# Nanobody substitutions against prefoldin subunit 1

The target is prefoldin subunit 1 from Rhodosorus marinus.

Target sequence: MSKLDKATVDQVMELGNRVNEIRRHLSQITMQLQNAERERAIARLSLNHLDQLPETTNTFKPVGKMFVLEDKEGLKQQLNESMKQSAEDSAAKASLRDQFVAKLKENEAQVEELTAQLQKQSDGSSSK

Starting nanobody, numbered sequentially like the target: EVQLVESGGGLVQAGGSLRLSCVASGISSNSLLMAWYRQPPGNERDWVATIPSSMEMYADSVKGRFTVSRDNAKNTLYLQMNSLEPEDTATYYCWDVQNSIWGQGTLVTVSS

Predicted structure:
């Protein structure tokens, strides 16, 4: 305690807590982006399979707890619309992820700088 | 039945102020990460600001003019907009980033 500046120690602790909060949100955003990308890949495969089916093939879509007959083109349109919305949401989320990455780097640099100051105080006291 | 409901939009003269509200219900009332976005006419949605307040972040175009806040007792997110410019004309959306839920939006028109 007597060897280290209390204000700097408090500042490092506060910044450390902020870094941890940013990392937590960044991890969640990254996972959500990966899951959305995986879901779009599955939807693309579904579209390819629908293209392989005869035009007379009956398909069904869920409506609440029921299924109704849906023609092939209607189902393809629904898949394409869903993929477009998912891509737009991912773009918005990726923009936010980039802002969190920039903020994280900023805060990590500040922690590194302040930690170096504390190390200097400790080394200076020891070396005399 | 999760909903985000924005309100407070309207027509305002350049240099004026507006305060937008976003009332969260259901799963969104406990969301740890909320954001404001805006969509100018004919353009894509742009990020404006992010909550929680301990990590408040703003787009450069609105820094110093816009302030976000949250009233947890009312499950309401606010966007205070000051010194409004015609470029701020857009539909403003609140977004529960944690649960990927958008509100329906509220229109802000800034006339010169």
């Amino acid at each position: 305690m007597s060897k280290l500046d209390k204000a700097t120690v408090d500042q490092v602790m506060e910044l450390g807590n902020r870094v941890n909060e940013i990392r937590r949100h960044l991890s969640q955003i990254t996972m959500q982006l990966q899951n959305a990308e995986r879901e779009r890949a599955i939807a693309r495969l579904s579209l390819n399979h629908l293209d392989q089916l005869p035009e007379t093939t009956n398909t069904f879509k869920p409506v609440g707890k029921m299924f109704v007959l849906e023609d092939k083109e209607g189902l393809k349109q629904q898949l394409n619309e869903s993929m477009k919305q998912s891509a737009e949401d991912s773009a918005a989320k990726a923009s936010l992820r980039d802002q969190f990455v920039a903020k994280l780097k900023e805060n990590e640099a500040q922690v590194e700088e302040l930690t170096a100051q504390l190390q200097k105080q400790s080394d200076g006291s020891s070396s005399k | 039945e999760v909903q985000l409901v924005e309100s407070g939009g309207g027509l305002v003269q350049a240099g004026g102020s507006l305060r937008l509200s976003c009332v969260a219900s259901g799963i969104s009332s406990n969301s740890l990460l909320m954001a404001w976005y805006r969509q100018p006419p004919g353009n894509e949605r742009d990020w404006v600001a992010t909550i929680p307040s301990s990590m408040e972040m703003y787009a450069d175009s609105v820094k110093g003019r816009f302030t976000v806040s949250r009233d947890n007792a009312k499950n309401t997110l606010y966007l205070q907009m000051n010194s409004l410019e015609p470029e701020d004309t857009a539909t403003y959306y609140c977004w529960d980033v944690q649960n990927s839920i958008w509100g329906q939006g509220t229109l802000v028109t800034v006339s010169s």

All structures and all effects on binding here are computed, not measured.

## Step 1: S100→K

Bottom line on S100→K, in CDR3: predicted binding is essentially unaffected. The serine hydrogen-bonds to target K93, whereas the lysine rests against target Q32. Elsewhere, binder Q98 loses its backbone hydrogen bond to Q32, and binder P52 picks up target F100. Gains and losses appear to cancel, and serine stays.

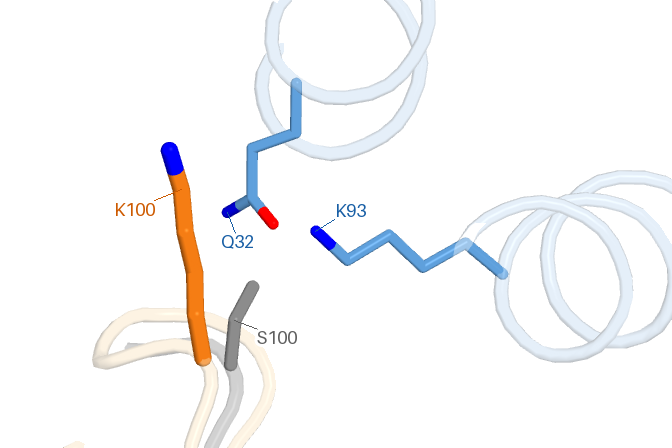
S100→K near target Q32 and K93, with the old side chain gray, the new one orange and target residues blue. The close-ups each come from a single predicted structure, whose polar contacts are dashed; the text counts only contacts that most of the models share.

## Step 2: V97→I

In silico, affinity falls sharply with V97→I in CDR3. Valine sits against target L96; isoleucine keeps that contact and reaches target I29 too. However, binder framework residue W102 loses both its hydrogen bond to target D89 and its packing on A92. The extra carbon on a stiff, β-branched side chain may nudge the binder out of register. Valine stays.

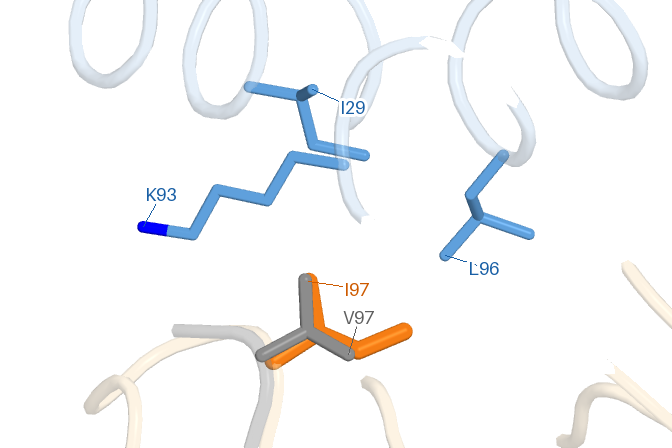
V97→I with target I29, K93 and L96.

## Step 3: V97→L

With V97→L installed, the nanobody is expected to be an equivalent binder. Leucine leaves target L96 for H25, Q28 and I29, and its backbone hydrogen-bonds to Q32, while binder Q98 loses its own bond to that residue. Binder W95 shifts from target A92 to L96. Branching farther from the backbone may let leucine place its bulk where isoleucine cannot. The exchange brings no net gain and is not kept.

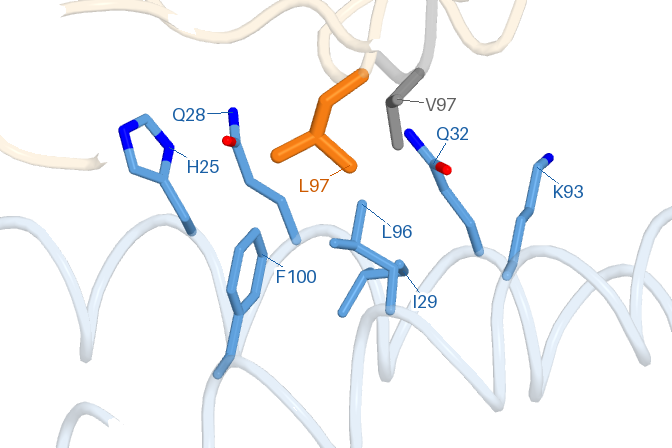
V97→L among target H25, Q28, I29, Q32 and L96.

## Step 4: V97→K

Bottom line on V97→K: poorer predicted binding. The pose shifts, and instead of touching target L96, the lysine hydrogen-bonds to target N48 and Q52 and lies against N48 and H49, outside the original site. Binder W95, Q98 and W102 lose their respective contacts with target A92, Q32 and D89. A charge probably sits badly in valine's nonpolar niche, and the substitution is dropped.

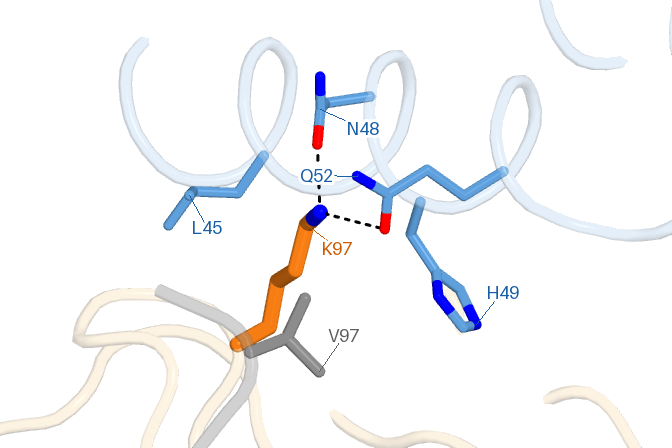
V97→K with target L45, N48, H49 and Q52, the old binder overlaid on the new pose.

## Step 5: M57→Q

In silico, the CDR2 variant M57→Q has far lower affinity than the best design so far. Methionine lies against target Q99, F100 and K103, where its flexible, nonpolar chain suits an aromatic ring and the carbon stems of the other side chains. Glutamine is similar in length but polar, which plausibly spoils that fit. The variant has no reliable pose, so its contacts cannot be read. Methionine stays.

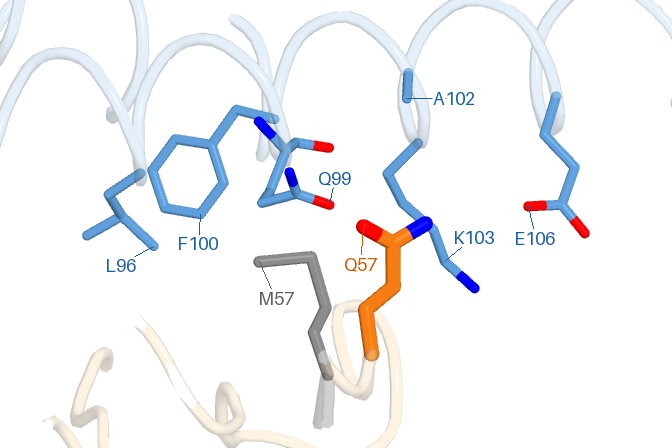
M57→Q near target Q99, F100 and K103.

## Step 6: S53→T

With S53→T installed in CDR2, the nanobody is predicted to be a superior binder. Serine has no consistent target contact, whereas threonine makes a backbone hydrogen bond to target E21. Neighboring binder P52 also gains contact with target E21 and F100. Since the new bond involves the backbone, threonine's branching may help by steadying the loop in a suitable shape. This becomes the best design so far.

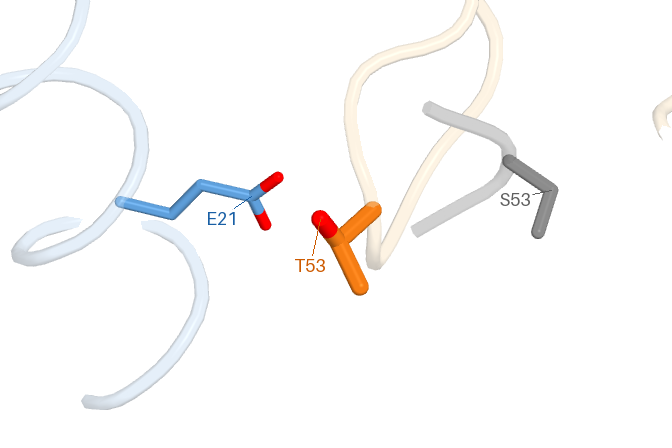
S53→T beside target E21, the old binder overlaid on the new pose.

## Step 7: S54→K

Bottom line on S54→K, in CDR2: weaker modelled binding. Serine engages target E21 through both side-chain and backbone hydrogen bonds. Lysine loses these and only grazes target R18. Although lysine could in principle pair with a glutamate, it is probably too long for this close approach, and it brings a positive charge toward an arginine. Serine stays.

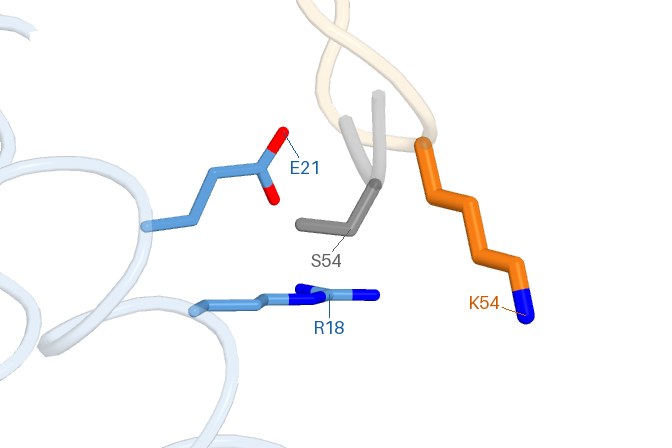
S54→K with target R18 and E21.

## Step 8: L33→Y

In silico, L33→Y in CDR1 lowers affinity steeply. Leucine nestles against target H25 and F100. Tyrosine keeps H25 but trades F100 for L96, and binder P52 also loses touch with F100. A rigid ring with a polar tip seems a poor match for the space that leucine fills, so the substitution is discarded.

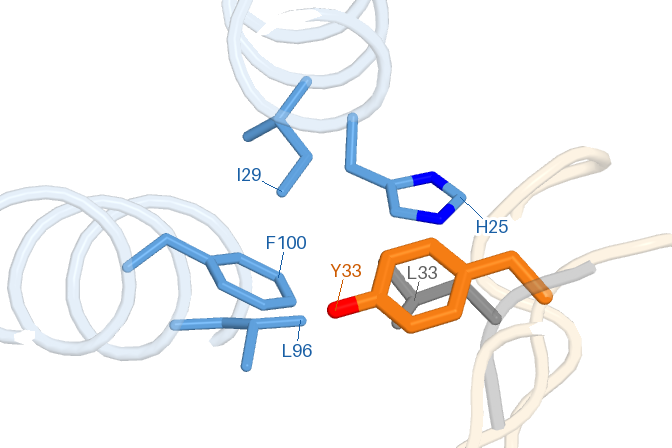
L33→Y among target H25, I29, L96 and F100.

## Step 9: N99→R

With N99→R installed in CDR3, the nanobody should bind about as well as before, according to the prediction. Neither side chain makes a lasting target contact, which likely explains why the added length and charge matter so little. Adjacent binder Q98 gains a hydrogen bond to target Q28 without changing the outcome. Asparagine stays.

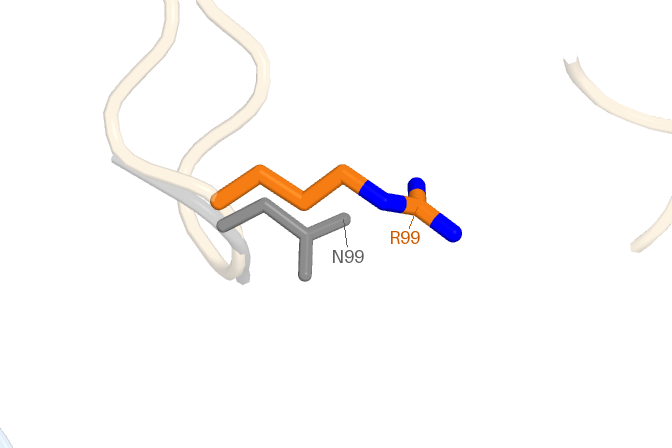
N99→R, with no target residue close enough to be drawn.

## Step 10: M57→T

Bottom line on M57→T: much poorer predicted binding. As with glutamine, no dependable pose emerges. Threonine is short and partly polar, and presumably cannot replace methionine's packing across target Q99, F100 and K103. Together, the two substitutions suggest that this position needs both reach and nonpolar character. Methionine stays.

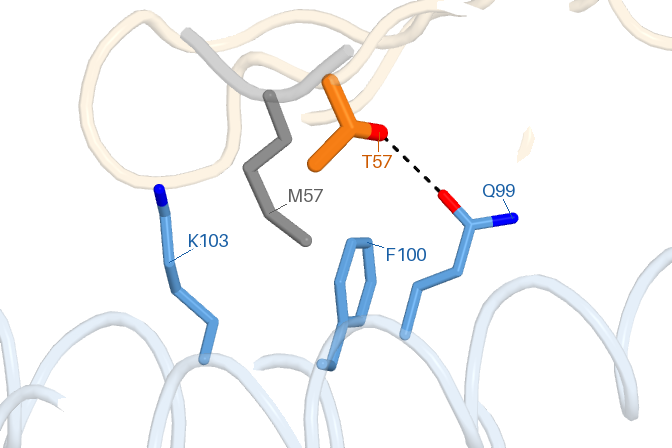
M57→T near target Q99, F100 and K103.

## Step 11: V97→L

In silico, V97→L, now combined with T53, gives affinity on par with the best design so far. Leucine again leaves target L96 for H25, Q28 and I29, and replaces binder Q98 in the backbone hydrogen bond to Q32. Binder W95 again moves from target A92 to L96, and this time binder T50 loses L96. Contacts seem to be redistributed rather than strengthened, and valine stays.

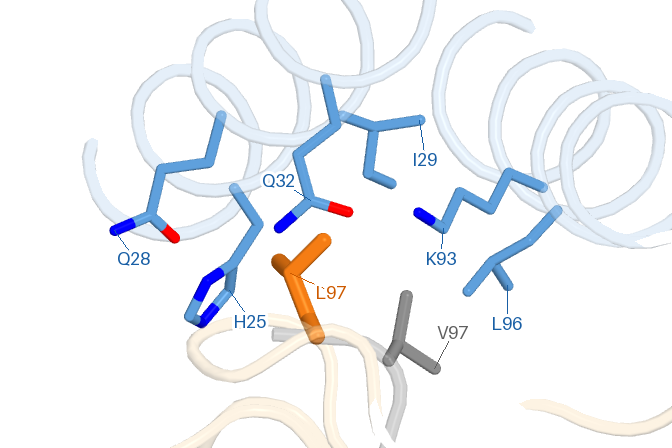
V97→L among target H25, Q28, I29, Q32 and L96.

## Step 12: L33→Q

With L33→Q installed, the nanobody is expected to be an inferior binder. Glutamine still rests on target H25 and adds hydrogen bonds to H25 and Q28, but gives up leucine's contact with F100. Binder V97 gains a backbone hydrogen bond to target K93, while binder P52 and T53 lose their packing and backbone bond, respectively, with target E21. The new polar contacts apparently do not repay the lost nonpolar fit and the loosening of CDR2. Leucine stays.

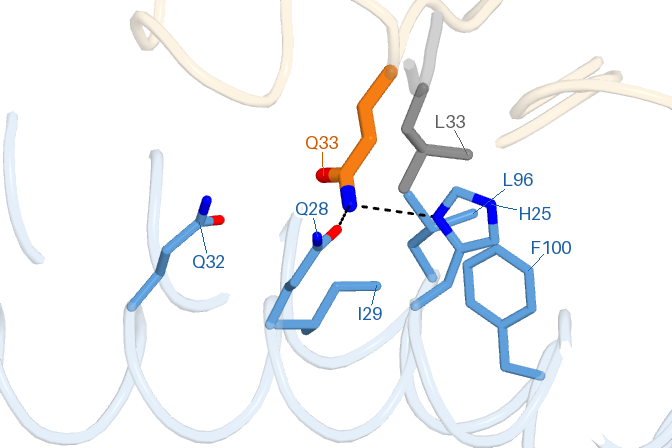
L33→Q with target H25, Q28 and F100.

## Step 13: L33→W

Bottom line on L33→W: computed binding is poorer. Tryptophan keeps leucine's partners, target H25 and F100, and adds I29 and L96, while binder P52 loses target E21. The broader contact does not explain the decline, though the large ring may crowd the interface. With tyrosine and glutamine also disfavored, the position seems to want leucine's moderate size as well as its nonpolar character. Leucine is retained.

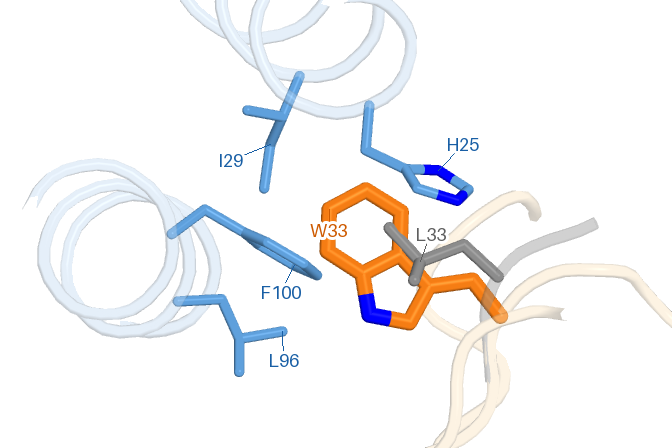
L33→W among target H25, I29, L96 and F100.

## Step 14: Q98→H

In silico, Q98→H in CDR3 raises affinity above the best design so far. Glutamine contributes only a backbone hydrogen bond to target Q32. Histidine keeps it, adds hydrogen bonds to target H25, Q28 and Q32, and lies against Q28 and Q32. Binder V97 also gains a backbone bond to target K93. A compact ring that can donate and accept hydrogen bonds appears well suited to this polar stretch of helix. H98 is carried forward alongside T53.

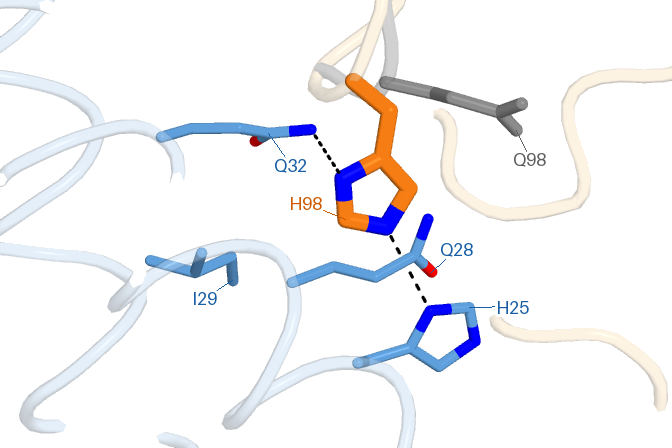
Q98→H with target H25, Q28, I29 and Q32.

## Step 15: P52→A

With P52→A installed in CDR2, the nanobody is predicted to bind more strongly. At this point proline only brushes target E21, H25 and F100, and alanine brushes just E21 and H25. Elsewhere, binder H98 shifts its packing from target Q32 to I29, and binder S100 gains a hydrogen bond to target D89. Binder T53 loses a hydrogen bond to E21, though its backbone bond survives, and binder V97 loses its bond to K93.

These mixed changes do not clearly account for the gain. Removing proline's backbone constraint may let the binder settle more comfortably. A52 joins the best design so far.

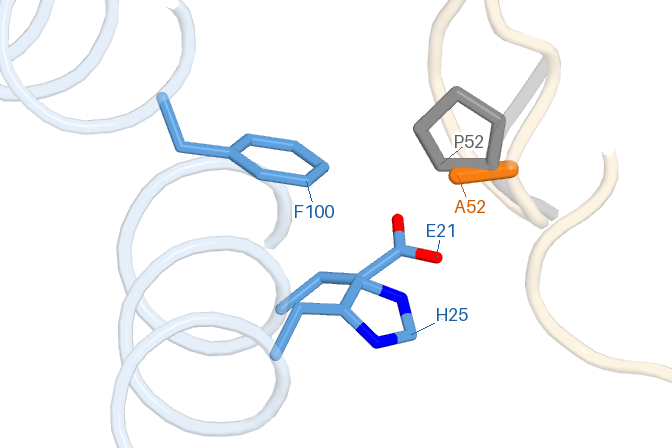
P52→A near target E21, H25 and F100.

## Step 16: M55→I

Bottom line on M55→I, in CDR2: no appreciable change in predicted binding. Methionine touches target I22 and K103; isoleucine keeps I22 and exchanges K103 for E21 and F100. Binder V97 gains packing and a backbone hydrogen bond with target K93. Either nonpolar side chain seems able to cover I22, and methionine stays.

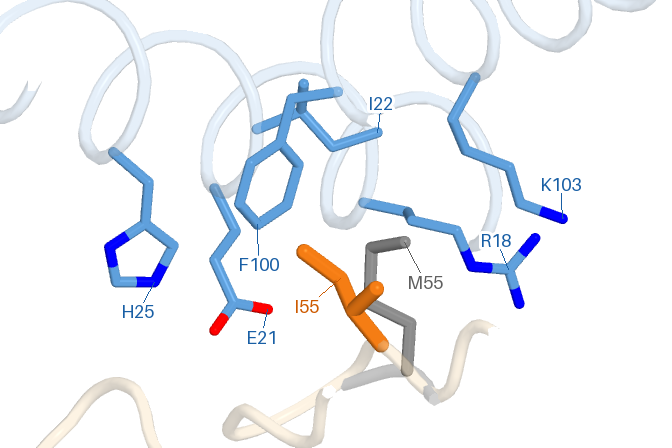
M55→I with target E21, I22, F100 and K103.

## Step 17: S28→I

In silico, the CDR1 variant S28→I matches the affinity of the best design so far. Neither serine nor isoleucine holds a contact with the target, so the added nonpolar surface presumably has nothing to bury against. The substitution is not kept.

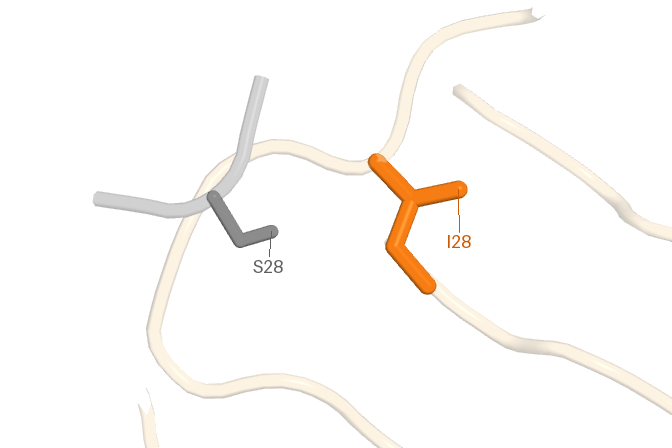
S28→I, with the old binder overlaid on the new pose and no target residue close enough to be drawn.

## The resulting design

The best design overall carries P52→A, S53→T and Q98→H. It is predicted to bind far better than the starting nanobody, and its interface is modelled with confidence.

Final sequence: EVQLVESGGGLVQAGGSLRLSCVASGISSNSLLMAWYRQPPGNERDWVATIATSMEMYADSVKGRFTVSRDNAKNTLYLQMNSLEPEDTATYYCWDVHNSIWGQGTLVTVSS

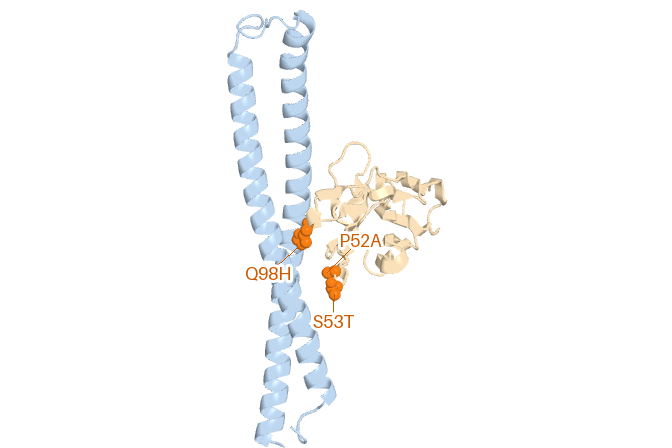
The final complex, with the target pale blue, the binder pale orange and the side chains that differ from the start shown as orange spheres.

## What this target wants from a binder

The predictions favor nonpolar side chains of well-matched size at the center of this helical site. Binder M57 supplies a long, flexible chain across target Q99, F100 and K103, and L33 fits against target H25 and F100. Binder V97 covers target L96, with leucine an even alternative, while methionine or isoleucine at binder position 55 covers target I22. Binder Y37, W47, T50, W95 and W102 line the target helix running from D89 to Q99, although none was substituted to test its importance.

Around that center, the predictions favor compact hydrogen-bonding residues. Binder T53 and S54 hold target E21, with alanine preferred over proline just before them. Binder H98 engages target H25, Q28 and Q32, and binder S100 reaches D89 and K93, though lysine was tolerated there at the outset.

The modelled results argue against polar replacements for binder M57, aromatic rings or glutamine at 33, isoleucine or lysine at 97, and lysine at 54. The substitutions at binder positions 28 and 99, which make no steady contact, offer no predicted benefit. Extra contacts at one residue are not enough on their own: those at positions 33 and 97 came with losses elsewhere in the interface and never improved predicted binding.